A binder for this site has to cover a surface of mixed chemistry, where aliphatic side chains, prolines and an exposed tryptophan lie among aspartates and other polar groups. Burying the greasy parts pays only if the polar groups next to them keep either water or a suitable partner. The target was a ricin B lectin domain-containing protein from Phlebopus sp. FC_14.

Target sequence: MSSPLPDGNYRIINVAYGNLDADLIDGYVIGGPTDSPSTTNVWTLKNVGANQVTLLNAYANNFASLFIKDESVAGSQTATTWALVSSKANEYLITVGDAQELAWKLLGPWVGAPVQLEASVKSDTTENWTFEPV

Starting binder, a 77-residue minibinder that met the target with two helices: DEKEEKKESIKKIIDKVNRIFIKLAMELHELEIEAKKLNSEQGKEIIKIIDEIHDKANEIYYPIFDPLKEMLEIVEQ

Structure prediction before any mutation:
């Protein structure tokens, strides 16, 4: 069993702020420029169970992981398994929890804006992401 | 060759520009967290100033980044 997306390398672009993608900088996932020449915004998606994926950062070579202390998404050698929840064609929430109750949210439209885990809201475009193959 | 050296130099500049603006945003987020703990009118004013800084930083960033990206695309042709 697998997620909606095949294994591969992706940029993870925010729907609300389409000039920004998920970027791993200084150990945290933040909004970075989508057309940066860096690989800090390239993620290897691997299906590891029934709608369970890991996201490995190509630059840092560590995983996007829940950092429970401040609800951030951080780099760690210990992977969090995420569930991709479709909101509409090609748009997904990146969720965690038994009921998929927490989702990645980009908190602002500026370069470096934090990504945090917030209550899943399918209609919230700041919680929606497109996965662009690299 | 000279073309490859120019490409690497432009990439280094872009990387440094990106890290400057990203680090500013990360520090402002930490400041926002501390300002919220004040639970005061002074804290609210700090947060308002932080929002203004984000707006200004975003206005400055793209006029710097966009020409650098264009230079890189030309050299890569």
């Amino acid at each position: 069993m697998s997620s909606p997306l095949p294994d591969g390398n992706y940029r993870i672009i925010n729907v609300a702020y389409g000039n920004l993608d998920a970027d791993l900088i200084d150990g945290y996932v933040i909004g970075g420029p989508t057309d940066s020449p860096s690989t800090t915004n390239v993620w290897t998606l691997k299906n590891v169970g029934a709608n369970q994926v890991t996201l490995l950062n190509a630059y840092a070579n560590n995983f996007a992981s829940l950092f429970i202390k401040d609800e951030s998404v951080a780099g760690s050698q210990t992977a969090t398994t995420w569930a991709l929840v479709s909101s509409k064609a090609n748009e997904y929430l990146i969720t965690v929890g038994d009921a998929q109750e927490l989702a990645w949210k980009l908190l602002g439209p500026w370069v470096g804006a934090p990504v945090q885990l917030e209550a899943s809201v399918k209609s919230d475009t700041t919680e929606n992401w497109t996965f662009e193959p690299v | 060759d000279e073309k490859e050296e120019k490409k690497e130099s432009i990439k280094k500049i872009i990387d440094k520009v990106n890290r400057i603006f990203i680090k500013l945003a990360m520090e402002l987020h930490e400041l926002e967290i501390e300002a919220k703990k004040l639970n005061s009118e002074q804290g609210k004013e700090i947060i308002k100033i932080i929002d203004e800084i984000h707006d200004k930083a975003n206005e400055i960033y793209y006029p710097i980044f966009d020409p650098l990206k264009e230079m890189l695309e030309i050299v890569e042709q």

All structures here were computed, and every statement about binding comes from a prediction of the interface, with nothing measured. Swaps always refer to the binder, and each candidate was compared with the parent sequence, meaning the best design up to that point.

The first candidate was N18A, at a helix 1 asparagine that only grazed the target's P33 and S36. Predicted affinity decreased sharply, and the binder could no longer be placed with confidence. Such light contact hardly explains the loss, though alanine may have left a gap at a close-fitting polar edge.

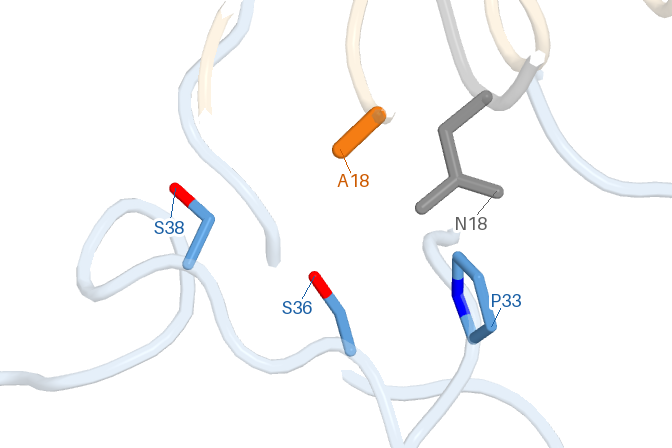
N18A near target P33, S36 and S38, with the old side chain in gray, the new one in orange and target residues in blue. These views use one predicted model apiece and draw its polar contacts as dashes; the description keeps to bonds found in a majority of the models.

M26V/H54Y changed both helices. M26 had brushed the target's I25, D26, Y28 and G112, while H54 lay against target W110 and hydrogen-bonded to it. The pair was computed to be very unfavorable, leaving no reliable pose. Tyrosine may have been too long to reproduce the histidine's hydrogen bond, but the shorter, branched valine could equally have been responsible.

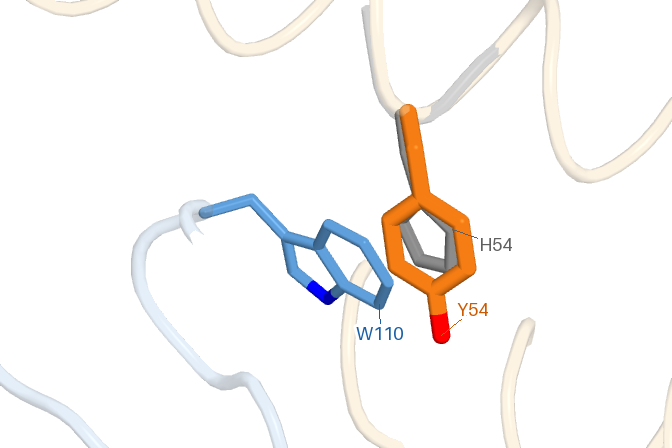
H54Y beside target W110, with the variant laid onto the earlier design's pose.

M26R/Y61R replaced the same methionine along with a helix 2 tyrosine that rested on target V111. This candidate was expected to be a much weaker binder, and its placement was uncertain. Both swaps brought charge toward largely nonpolar surface, which probably carried a desolvation cost.

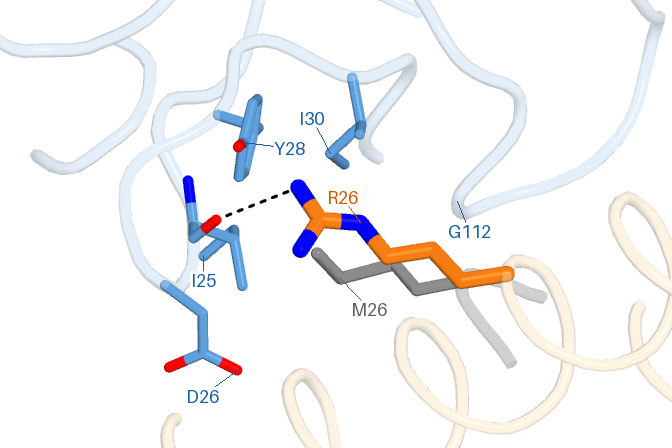
M26R among target I25, D26, Y28, I30 and G112.

Next came N18D/R19I. Binder N18 sat near target P33 and S36, and binder R19 made glancing contact with target I25, D26, T40 and Y59. The swaps were predicted to be very harmful, and no dependable complex emerged. Adding an acid while removing a base may have suited this aspartate-rich surface poorly.

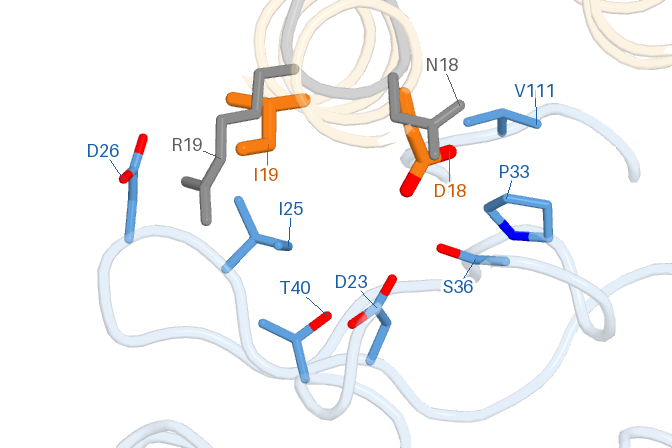
N18D/R19I laid onto the earlier design's pose, near target D23, I25, D26, P33, S36 and T40.

K23R/E73R altered two residues that had no lasting contact with the target. Predicted affinity increased, and this became the parent sequence. Binder R23 formed a salt bridge with target D26, whereas R73 stayed out of contact. Arginine's reach and broad guanidinium group offer a plausible explanation, although E73R also made the binder more positive and neither swap was tested alone.

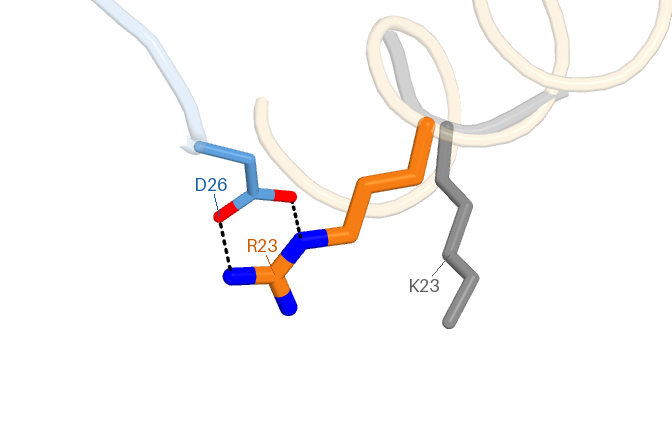
K23R and target D26.

F21W/A25L enlarged two helix 1 residues: F21, which skimmed target V111, and A25, which sat against target G112. The result was computed to be strongly unfavorable, with no trustworthy binding geometry. An alanine facing a glycine allows a very close approach, so extra bulk at either position may have held the helix off the loop.

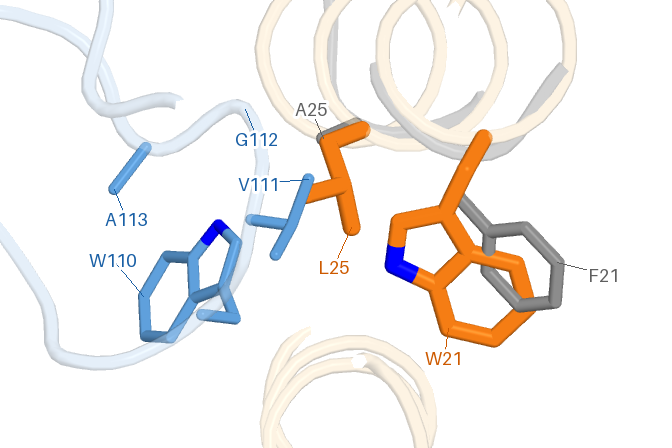
F21W/A25L laid onto the earlier design's pose, beside target W110, V111, G112 and A113.

I14H replaced an isoleucine that leaned on target P37. Predicted affinity fell steeply, and the pose became uncertain. A polar imidazole was probably a poor substitute for an aliphatic side chain against the proline ring.

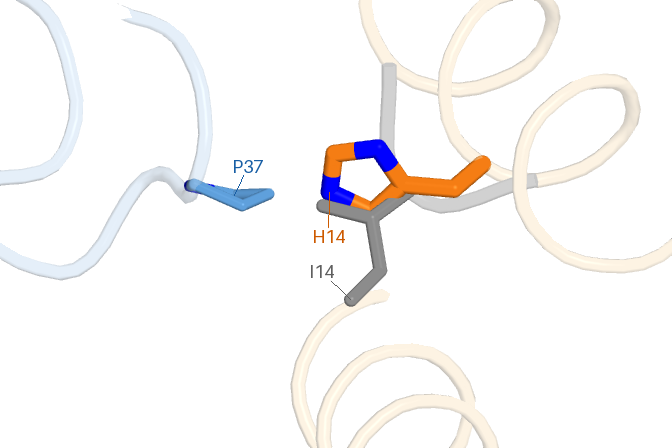
I14H next to target P37.

In F65L/K69F, the binder's phenylalanine had covered target P33 and D35, and its lysine had lain along D35 in a salt bridge. A much weaker binder was expected, and no convincing arrangement was found. The swaps would have left that carboxylate beside nonpolar groups without its charged partner, a likely reason for the loss.

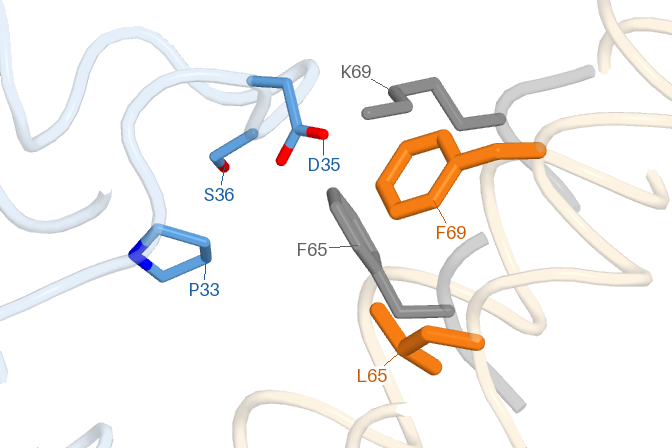
F65L/K69F near target P33, D35 and S36.

R19A/Y62F shortened the lightly engaged binder R19 and removed the hydroxyl from Y62, a residue that hydrogen-bonded to the target's N19. Together they were predicted to be very harmful, and the complex could not be modelled reliably. Losing the hydrogen bond may have mattered, but so may losing the arginine.

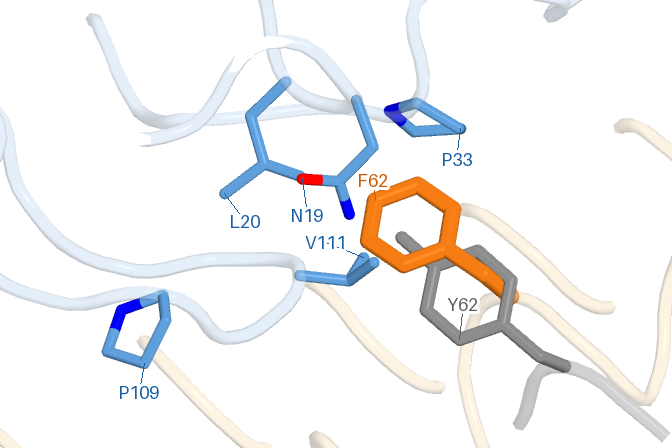
Y62F laid onto the earlier design's pose, near target N19, L20, P33, P109 and V111.

H29V changed a helix 1 histidine that, in the parent sequence, touched target P114 and hydrogen-bonded to Q116. Predicted affinity decreased. Valine kept the P114 contact but could not supply the hydrogen bond, suggesting that nonpolar contact did only part of the job here.

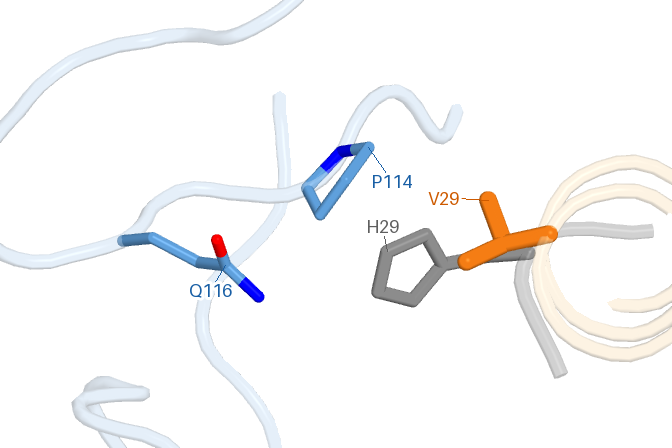
H29V with target P114 and Q116.

M26F was tried alone, at a methionine that by then nestled against target Y28. It was computed to be highly unfavorable, and the binder lost its well-defined position. Since the candidates with valine and arginine here had also fared badly, the site may have needed a slender, flexible, nonpolar chain.

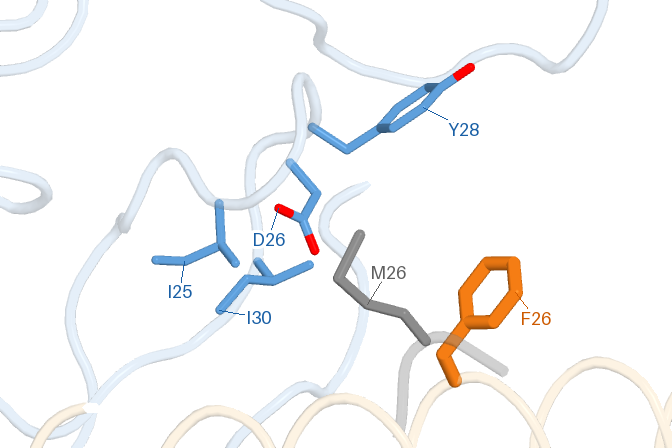
M26F among target I25, D26, Y28 and I30.

Y62A cut back the tyrosine that hydrogen-bonded to target N19. A large decrease in affinity was predicted, again without a credible pose. This showed that the tyrosine mattered in its own right. The hydroxyl, also missing in the earlier Y62F candidate, was a likely reason, although alanine removed the ring too.

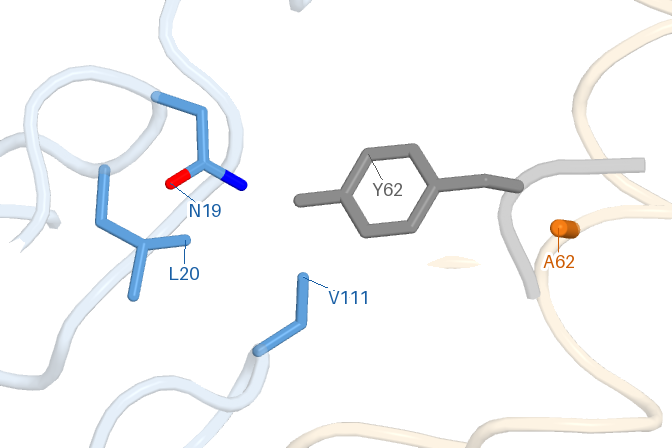
Y62A near target N19, L20 and V111.

F65R exchanged the phenylalanine lying over target P33 and D35. This candidate was expected to be a much stronger binder and became the parent sequence. R65 formed a salt bridge with D35, while binder L72 lost its contact with target P37. Pairing the aspartate with a positive charge apparently outweighed the nonpolar contact given up.

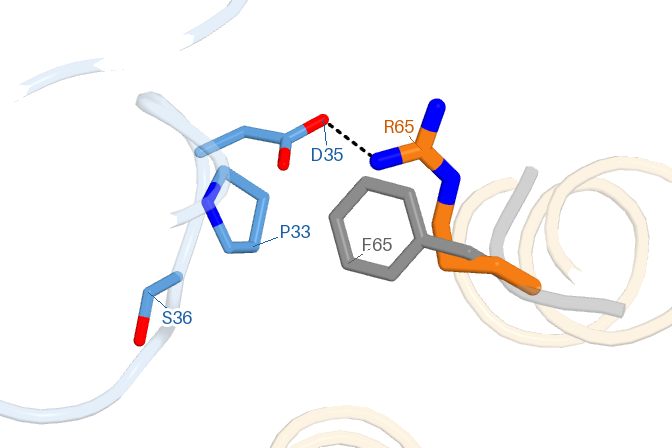
F65R with target P33, D35 and S36.

N18E/R19L revisited binder N18, now settled against target P33, and binder R19, which lightly touched target I25, S38, T40 and Y59. Predicted affinity dropped greatly. E18 kept the P33 contact and hydrogen-bonded to target S36, and L19 met target I25, but binder K11 lost contact with target P37. E18 also lay close to target D23, so charge repulsion may have outweighed the new contacts, as it may have with aspartate earlier. The loss of R19 could have contributed both times.

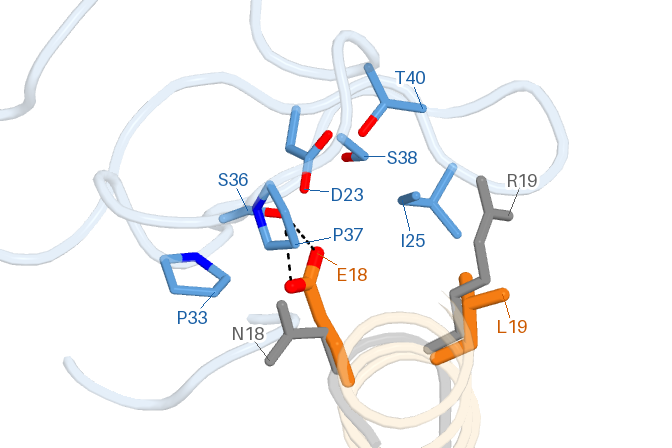
N18E/R19L near target D23, I25, P33, S36, P37, S38 and T40.

D15M/E34I replaced binder D15, at the fringe of target P37 and S38, and binder E34, which had no persistent contact. The pair was predicted to be harmless but no real help, so the parent sequence was kept. M15 made fuller contact with P37 and S38, and I34 remained unengaged. The added contact did not translate into a computed gain.

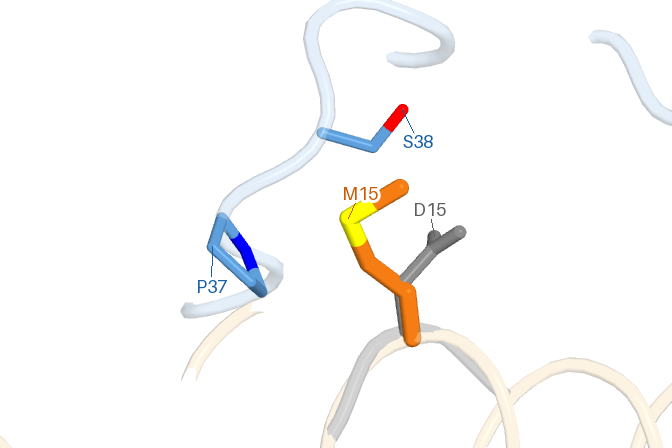
D15M beside target P37 and S38.

N58S/R65K shortened an asparagine that rested on target W110 and replaced the arginine paired with target D35. The combination was computed to be favorable and was carried forward. S58 only grazed W110, and K65 kept the salt bridge. These contacts do not explain the gain, and neither swap can be credited separately, but position 65 evidently accepted either basic residue.

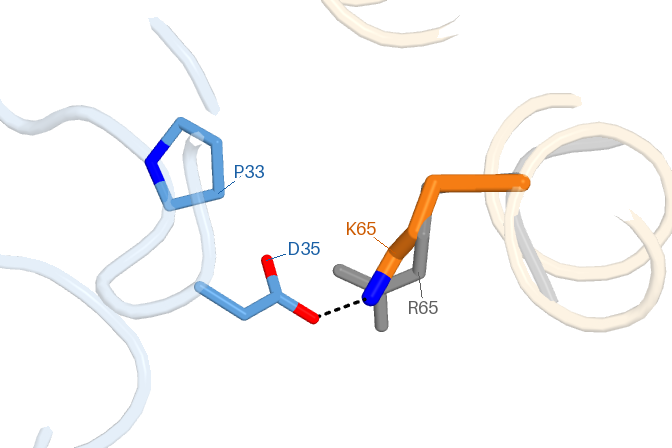
R65K with target P33 and D35.

That candidate was the best overall. It carried K23R/N58S/F65K/E73R relative to the start, had a confidently modelled interface, and was expected to be a much stronger binder than the starting design.

Final sequence: DEKEEKKESIKKIIDKVNRIFIRLAMELHELEIEAKKLNSEQGKEIIKIIDEIHDKASEIYYPIKDPLKEMLRIVEQ

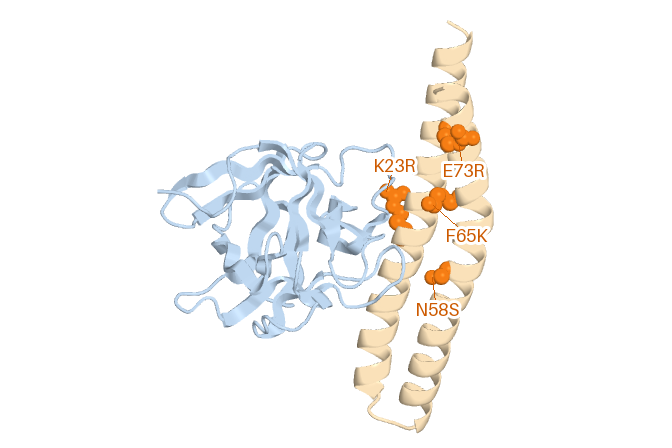
The final complex, with the target in pale blue, the binder in pale orange and side chains that differ from the start as orange spheres.

Taken together, the predictions favored positive charge facing the target's aspartates: arginine at binder position 23 for D26, and lysine or arginine at 65, alongside K69, for D35. They favored keeping a close-fitting nonpolar center, with binder I14 on target P37, A25 on G112, M26 on I25 and Y28, and Y61 on V111. Binder I22, never varied, covered target I25, I30, V111 and G112. The preferred polar residues on the binder were N18 by target P33, H29 by P114 and Q116, and Y62 bonded to N19, with H54 bonded to W110, though H54, like A25 and Y61, was only changed in a pair.

The predictions argued against trimming binder positions 18 or 62, or putting histidine at 14, valine at 29 or phenylalanine at 26. On the less direct evidence of paired swaps, they also disfavored an acid near target D23, removal of binder R19, added bulk against the target's V111 and G112, and an entirely nonpolar cover over D35.